Replacing residues in a minibinder against DMP19

The target is the DNA mimic protein DMP19 C-terminal domain-containing protein from Propionibacteriaceae.

Target sequence: MSDIDKIWNRAASGDGGEQGDEALAALLLFHGTVMNGGLVNALEVLDEEQIASAVEGYRFFGFDDAAALIVETQVELEDDADPEELEESKDGEFFDLIDDDETVYEALERKLADDPAAFAPIG

Starting binder sequence: RRYYEYGEELQQFLQYPPPGYGELPEEIKALKKEGYKLNRSGKYDEAEEVFREAIAEYYEWLEAQQ

Computed backbone of the complex, before any changes:
Amino acid sequence: MSDIDKIWNRAASGDGGEQGDEALAALLLFHGTVMNGGLVNALEVLDEEQIASAVEGYRFFGFDDAAALIVETQVELEDDADPEELEESKDGEFFDLIDDDETVYEALERKLADDPAAFAPIG
Amino acid sequence: RRYYEYGEELQQFLQYPPPGYGELPEEIKALKKEGYKLNRSGKYDEAEEVFREAIAEYYEWLEAQQ
């Protein structure tokens, strides 16, 4: 099992303790929720701390456009925008940016190569 | 707008990346991606069928690694 897979797997269990491990864990929770039910659904079912941590996680891995879209959509929902209308537009915009697991896996691979100290040692 | 609830095993597979993601055969990755696309289109029964196929293929792959 590669170092990338070990980091990926331990983030799903909430293990690791460095900034990159925390960012990955937060991102993967949000990612699975979005892939299952869409962006608007994720903003409805996750709590404020989970969403904020996910936004920082997306930024950490270089997904600035995805992070911005999450914040923008959150503000629109707080301003009483119709969730069904937002789902038709915002979910599609998000899926144009990230529509599978591979996109996230490749970002982890790149970040680990660029900043291995951001992740706890692999034992 | 909607969080589709599956059984525990399927939910785990969908919400968390499977162990060994980078070593998975491309066919299994493609099945999970197809399930996501069906789910986005509101085709939940078809998505569930594809996800269950992906899980079955995943466990067969795991057994082959032992």
């Amino acid at each position: 099992m590669s170092d990338i897979d070990k980091i990926w797997n331990r983030a799903a269990s909430g293990d690791g303790g460095e900034q990159g491990d925390e960012a990955l864990a937060a991102l993967l929770l949000f990612h699975g929720t979005v892939m299952n039910g869409g962006l608007v659904n994720a903003l409805e079912v996750l709590d404020e701390e989970q969403i904020a941590s996910a936004v920082e996680g997306y930024r950490f891995f270089g997904f600035d456009d995805a992070a911005a879209l999450i914040v923008e959509t959150q503000v629109e929902l707080e301003d009483d925008a119709d969730p069904e209308e937002l789902e038709e537009s915002k979910d599609g915009e998000f899926f144009d940016l990230i529509d599978d697991d591979e996109t996230v896996y490749e970002a982890l691979e790149r970040k680990l190569a660029d900043d291995p100290a951001a992740f706890a040692p692999i034992g | 707008r909607r969080y589709y609830e599956y059984g525990e095993e399927l939910q785990q597979f969908l919400q968390y990346p499977p162990p060994g993601y980078g070593e998975l055969p491309e066919e299994i990755k493609a099945l999970k991606k197809e399930g996501y696309k069906l789910n986005r289109s509101g085709k939940y029964d078809e998505a569930e069928e594809v996800f269950r196929e992906a899980i079955a293929e995943y466990y067969e792959w795991l057994e082959a690694q032992q």

All structures and binding changes here are computed, not measured, and reflect how a model rates each mutant's interface.

What does p.Arg1Lys + p.Lys29Gln do to the starting binder?

Prediction: Affinity falls, and the starting design remains the current lead. Binder Arg1, at the N-terminus, and Lys29, in helix 2, form salt bridges with target Glu87 and Glu102, respectively. Lysine shortens the first side chain and glutamine removes the second's charge. The mutant cannot be placed reliably, and either replacement could be responsible.

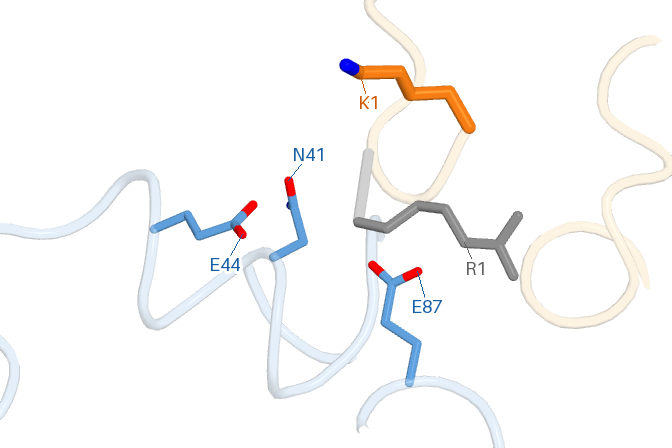
The p.Arg1Lys site, overlaid on the earlier pose near target Asn41, Glu44 and Glu87, with old side chains gray, new ones orange and target residues blue. Throughout, dashed lines are the polar contacts of just the one model drawn; the text counts only contacts that most of the models share.

How does p.Leu10Ile + p.Gln15Glu, in helix 1, fare?

Prediction: It scores above the starting design and becomes the current lead. Position 10 makes no lasting contact with either side chain. Binder Gln15 only grazes the target around Gly32 and Thr33, whereas Glu15 lies against target Asn36 and hydrogen-bonds to it. A carboxylate is a good acceptor for asparagine's amide, making Glu15 the likelier contributor, though it is not tested alone.

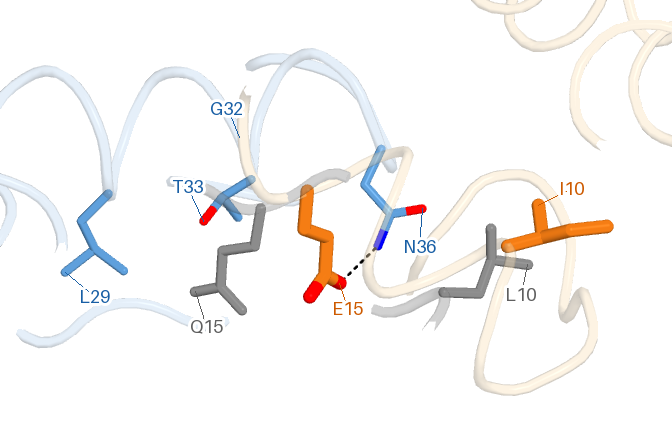
The p.Leu10Ile + p.Gln15Glu mutant, with target Leu29, Gly32, Thr33 and Asn36.

What follows from p.Gly22Asn + p.Lys29Arg?

Prediction: The effect is strongly negative. In the current lead, the backbone of loop residue Gly22 hydrogen-bonds to target Asp5, and binder Lys29 pairs with target Glu102. No dependable pose emerges for the mutant. Arginine keeps the charge, so a loop that needs glycine's flexibility is one possible, unproven explanation.

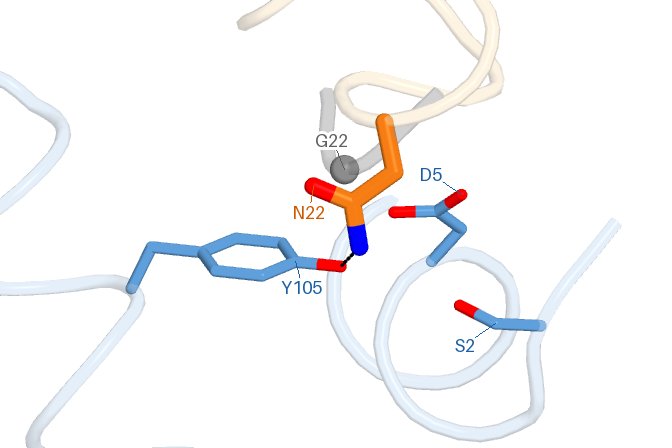
The p.Gly22Asn site beside target Ser2, Asp5 and Tyr105.

How does the current lead respond to p.Tyr3Leu + p.Tyr36Phe?

Prediction: Affinity falls sharply. Binder Tyr3, in the N-terminal loop, rests on target Asn36 to Gly38 and hydrogen-bonds to Asp91. Binder Tyr36, in helix 2, covers target Met35, Asp100 and Asp101, hydrogen-bonding to the last. With both hydroxyls gone, the binder docks differently: Leu3 meets target Val45, and Phe36 moves to target Asn36, Gly37, Asn41 and Val45.

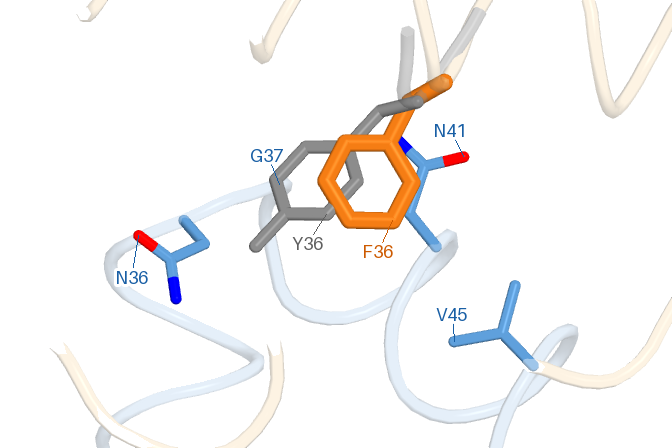
The p.Tyr36Phe site near target Asn36, Gly37, Asn41 and Val45, with the old binder overlaid on the new pose.

What about p.Pro19Leu, in the loop after helix 1?

Prediction: The replacement is advantageous and joins the current lead. Binder Pro19 hardly reaches target Asn9, but the longer leucine settles against it. Binder Gly22 also gains a backbone hydrogen bond to target Tyr105. Extra surface contact and a freer backbone may seat the loop better, even though binder Glu26 now approaches the like-charged target Glu102.

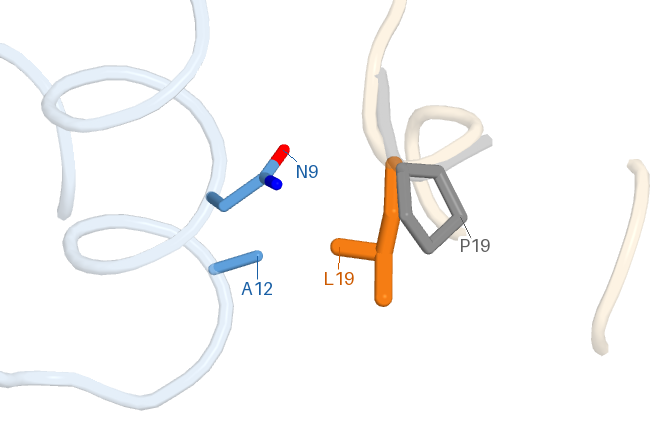
The p.Pro19Leu site with target Asn9 and Ala12.

What does p.Tyr36Phe do on its own?

Prediction: It is severely damaging, and the model finds no convincing placement. Phenylalanine keeps the ring that lies on target Met35 but lacks the hydroxyl that bonds to target Asp101. This suggests that the acidic patch needs a hydrogen-bond donor as well as a ring.

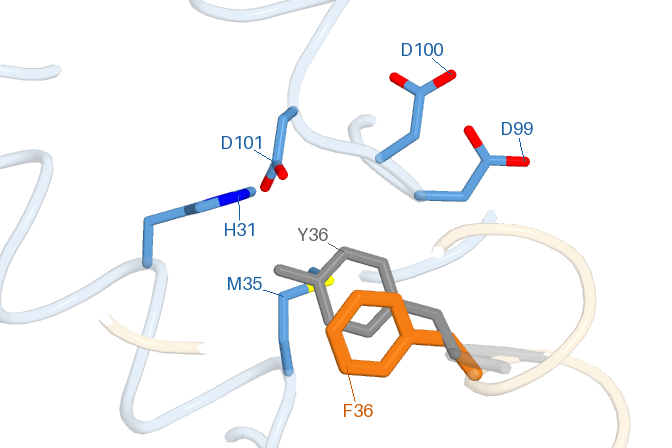
The p.Tyr36Phe site overlaid on the earlier pose, near target Met35, Asp100 and Asp101.

What is the effect of p.Gln12Leu, in helix 1?

Prediction: It is tolerated, scoring about level with the current lead, and is not carried forward. Neither side chain keeps contact with the target, so the added hydrophobic surface apparently has nothing to bind.

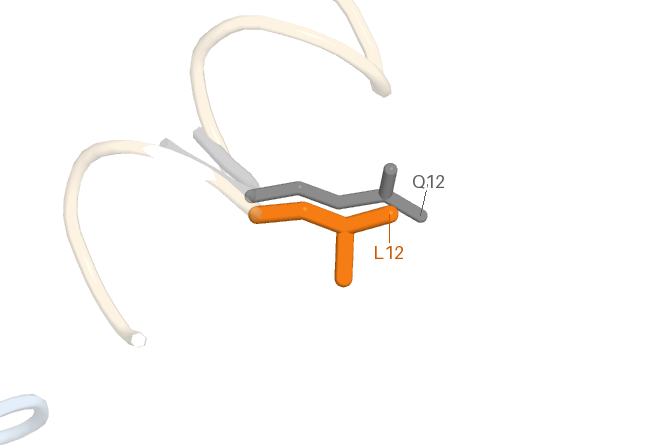
The p.Gln12Leu site, with no target residue close enough to draw.

How does the loop replacement p.Pro18Glu fare?

Prediction: It scores far below the current lead. The backbone of binder Pro18 hydrogen-bonds to target Trp8, while Glu18 merely brushes target Met1. The binder shifts, losing the bonds from its Arg1 to target Glu87 and its Glu15 to target Asn36. A long, charged side chain may fit this turn poorly.

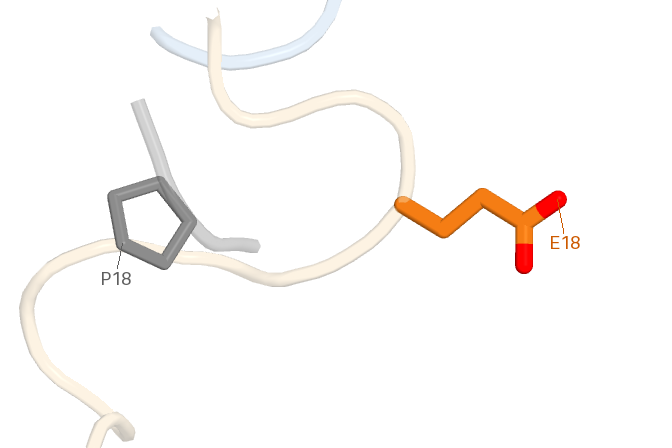
The p.Pro18Glu site, with the old binder overlaid on the new pose and no target residue close enough to draw.

What happens with p.Pro18Arg + p.Leu19Met?

Prediction: The effect is markedly negative. The backbone bond at binder position 18 moves from target Trp8 to Asn9, and Met19 only skims the surface where Leu19 sat. Binder Tyr21 loses contact with target Trp8 and its bond to the Glu102 backbone. With both charges faring badly at position 18, length may matter more than sign, although Met19 could share the blame.

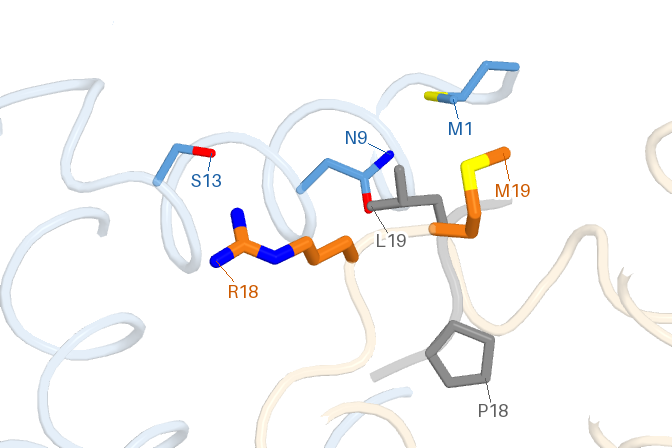
The p.Pro18Arg + p.Leu19Met sites near target Met1, Asn9 and Ser13, with the old binder overlaid on the new pose.

At the N-terminus, what does p.Arg1Leu + p.Tyr3Trp do?

Prediction: Affinity falls steeply. Binder Arg1 forms salt bridges with target Glu44 and Glu87, which Leu1 trades for packing against Gly37 and Phe95 and a backbone bond to Glu87. Binder Trp3 lies on target Thr33 and Asn36 but lacks Tyr3's hydrogen bonds to Asn36 and Asp91. Hydrophobic contact seems a poor substitute for these polar links.

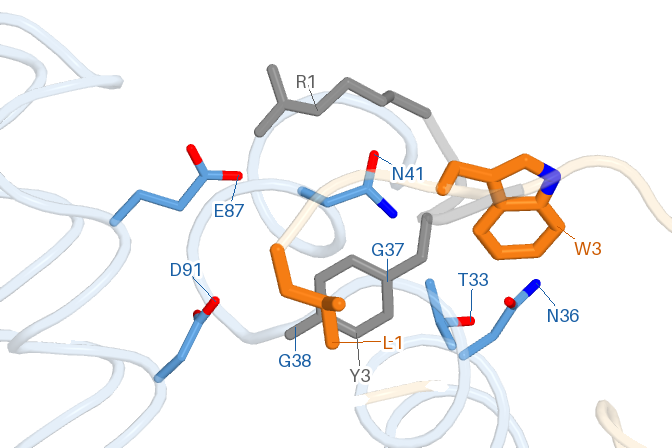
The p.Arg1Leu + p.Tyr3Trp sites near target Thr33, Asn36, Glu87 and Asp91, with the old binder overlaid on the new pose.

How does p.Leu14Phe + p.Tyr21Phe compare with the current lead?

Prediction: It scores far lower. In helix 1, Phe14 touches target Met35 and Asn36 just as Leu14 does. Loop residue Tyr21, however, nestles among target Trp8, Asp101, Glu102 and Tyr105 and hydrogen-bonds to the Glu102 backbone. Phe21 keeps only the Tyr105 contact, and the binder shifts. The missing hydroxyl is a plausible cause, though Phe14's bulk may contribute.

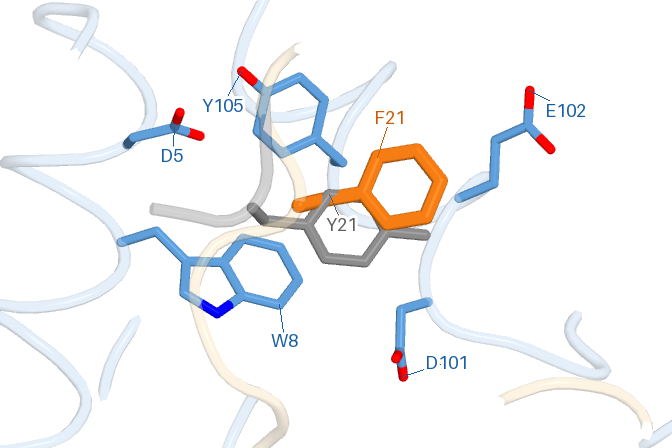
The p.Tyr21Phe site among target Asp5, Trp8, Asp101, Glu102 and Tyr105.

What comes of p.Gly22Ser + p.Glu23Asn in the same loop?

Prediction: The pair is highly damaging. Binder Ser22 adds hydrogen bonds to target Ser2 and Asp5 but loses glycine's bond to Tyr105. Binder Asn23 removes a like-charge encounter with target Asp5, along with a backbone bond to it. Binder residues 18, 20 and 21 also lose contacts with target Trp8 or Asn9, suggesting that the loop's shape outweighs local gains.

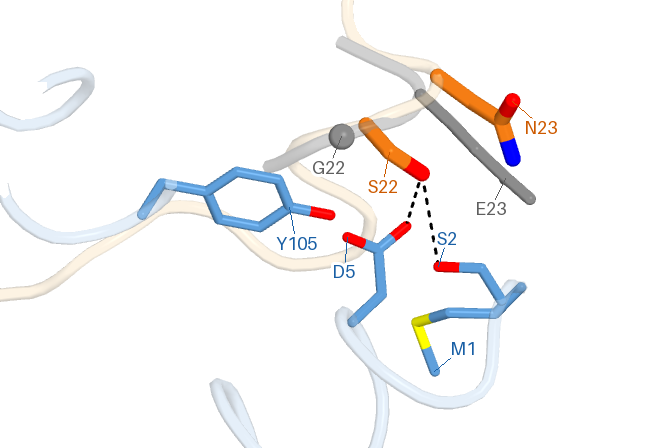
The p.Gly22Ser + p.Glu23Asn sites with target Met1, Ser2, Asp5 and Tyr105.

What does p.Glu15Leu + p.Tyr21Leu do?

Prediction: Affinity falls a long way, and the binder's position becomes uncertain. Leucine can supply neither binder Glu15's hydrogen bond to target Asn36 nor binder Tyr21's ring and hydroxyl beside target Trp8 and Glu102. The two losses cannot be separated here.

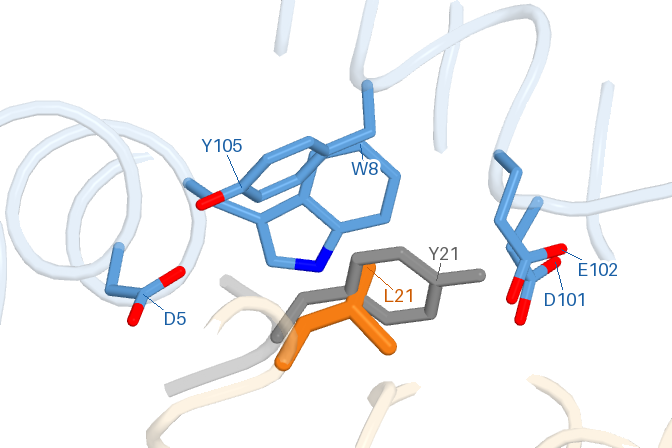
The p.Tyr21Leu site with target Asp5, Trp8, Asp101, Glu102 and Tyr105.

How does the single replacement p.Glu15Ile fare?

Prediction: Its effect is strongly negative. Binder Ile15 rests against target Gly32 and gives up the hydrogen bond to Asn36. Farther away, binder Arg1 loses its salt bridge to target Glu87, and Tyr21 its bond to the target Glu102 backbone. Glutamate's polar tip may therefore help align the whole binder.

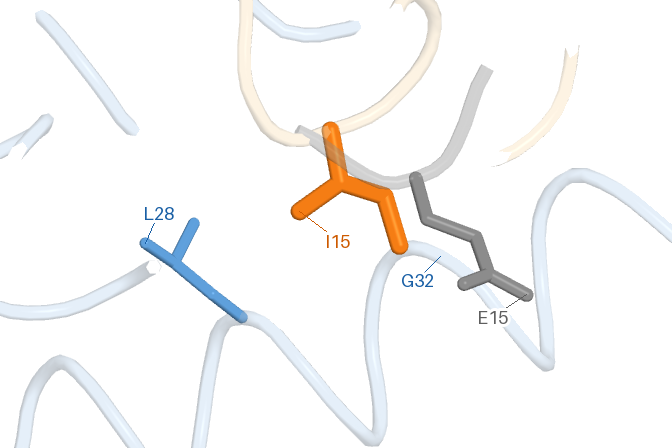
The p.Glu15Ile site near target Leu28 and Gly32, with the old binder overlaid on the new pose.

What is the result of p.Pro17Glu + p.Tyr21Arg?

Prediction: The mutant scores far below the current lead and has no trustworthy pose. Loop residue Pro17 sits on target Trp8 and Leu28, and binder Tyr21 also touches that tryptophan. Flexible, charged side chains probably cover this hydrophobic surface less well than the two rings, even with acidic target residues near Arg21.

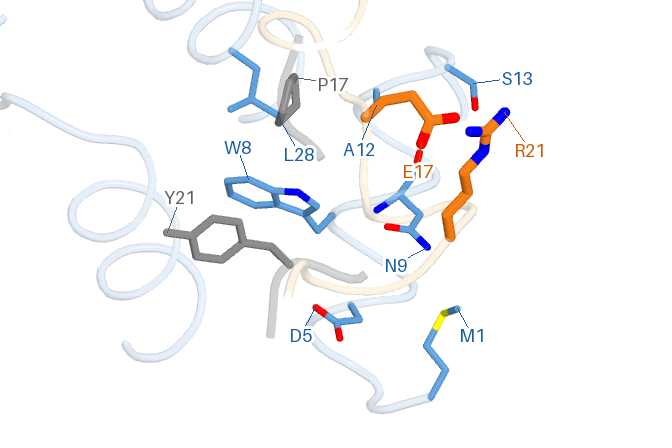
The p.Pro17Glu + p.Tyr21Arg sites overlaid on the earlier pose, near target Asp5, Trp8, Ala12 and Leu28.

What about p.Glu15Tyr + p.Pro17Tyr?

Prediction: These replacements are very damaging. Binder Tyr15 touches target Gly32 instead of bonding to Asn36. Binder Tyr17 leaves target Trp8 and Leu28 for hydrogen bonds to Asn9 and Asp101, while binder Pro18 and Leu19 lose their target contacts. The large rings appear to displace the loop.

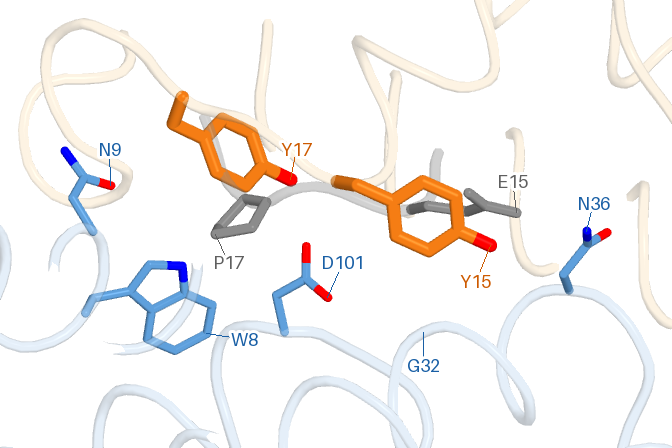
The p.Glu15Tyr + p.Pro17Tyr sites near target Trp8, Asn9, Gly32 and Asp101, with the old binder overlaid on the new pose.

How does p.Glu15Lys + p.Tyr36Arg perform?

Prediction: Affinity falls heavily, with no settled docking position. Binder Lys15 cannot accept a hydrogen bond from target Asn36 as glutamate can. Binder Arg36 could pair with target Asp100 or Asp101 but lacks the ring that covers Met35. Adding positive charge is evidently not enough, even on this acidic target.

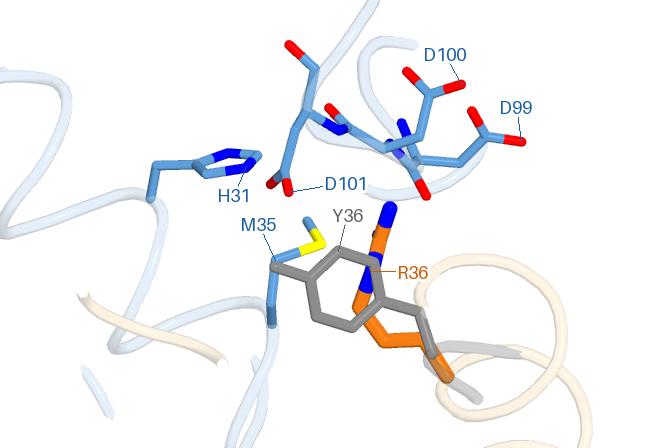
The p.Tyr36Arg site overlaid on the earlier pose, near target Met35, Asp100 and Asp101.

What does p.Glu49Ala do in helix 3?

Prediction: The effect is about neutral, and the current lead stays unchanged. Neither residue has a persistent target contact, which probably explains why removing the charge matters so little.

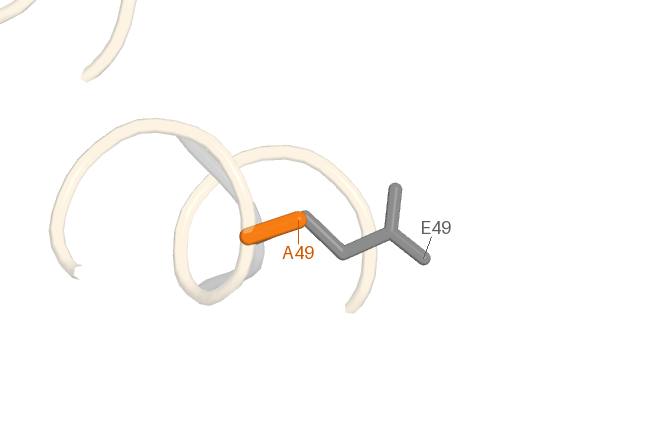
The p.Glu49Ala site, with no target residue near enough to draw.

What happens with p.Leu14Met + p.Pro18Ser?

Prediction: Affinity rises, and the mutant becomes the current lead. Binder Met14 keeps contact with target Asn36 but not Met35, and the compact Ser18 preserves the backbone bond to target Trp8. Binder Arg2 takes over from Arg1 in pairing with target Glu44 and Glu87, and binder Glu15 adds contact with target Gly32. The contacts do not reveal which replacement helps.

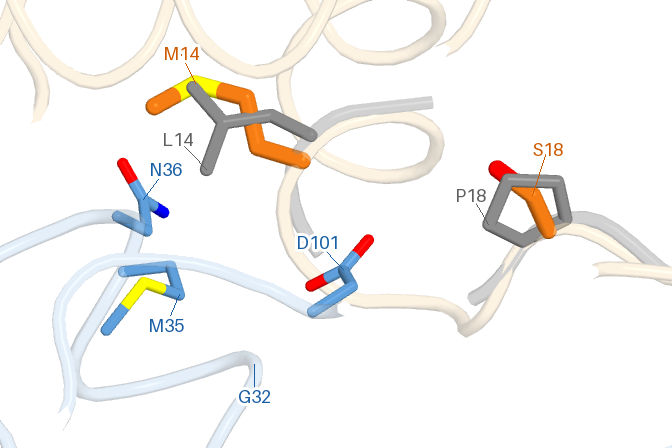
The p.Leu14Met + p.Pro18Ser mutant with target Gly32, Met35, Asn36 and Asp101.

The best design overall carries p.Leu10Ile + p.Leu14Met + p.Gln15Glu + p.Pro18Ser + p.Pro19Leu. It scores far above the starting binder, with a confidently predicted interface.

Final binder sequence: RRYYEYGEEIQQFMEYPSLGYGELPEEIKALKKEGYKLNRSGKYDEAEEVFREAIAEYYEWLEAQQ

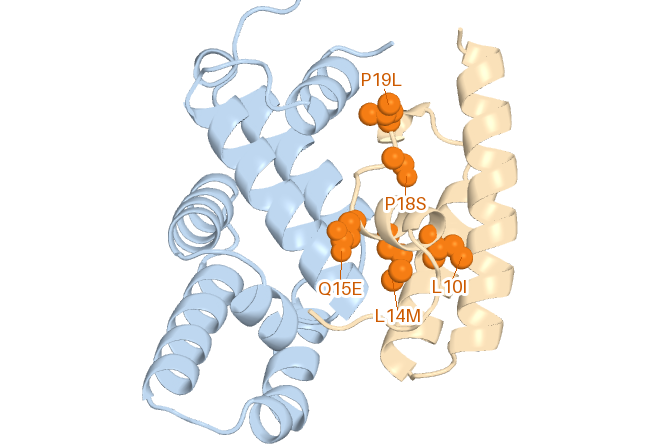
The final complex, with the target pale blue, the binder pale orange and side chains that differ from the start as orange spheres.

The predictions favor a binder loop that fits closely against target Asp5, Trp8, Asn9 and Tyr105. That means proline at 17, a compact residue at 18, leucine at 19, tyrosine at 21 and glycine at 22, although the cases for 17, 21 and 22 rest on paired replacements. Target Asn36 is best met by glutamate at binder position 15, with methionine or leucine beside it at 14.

The target's acidic patches pair with an N-terminal binder arginine, at Glu44 and Glu87, and with binder Lys29, Lys32 and Lys33, at Glu102, Asp101 and Asp100. Binder position 36 needs tyrosine, with its ring on target Met35 and its hydroxyl available to Asp101. The predictions argue against removing tyrosine hydroxyls at the interface, placing hydrophobic residues at 15, and adding long charged side chains at 17, 18 or 21.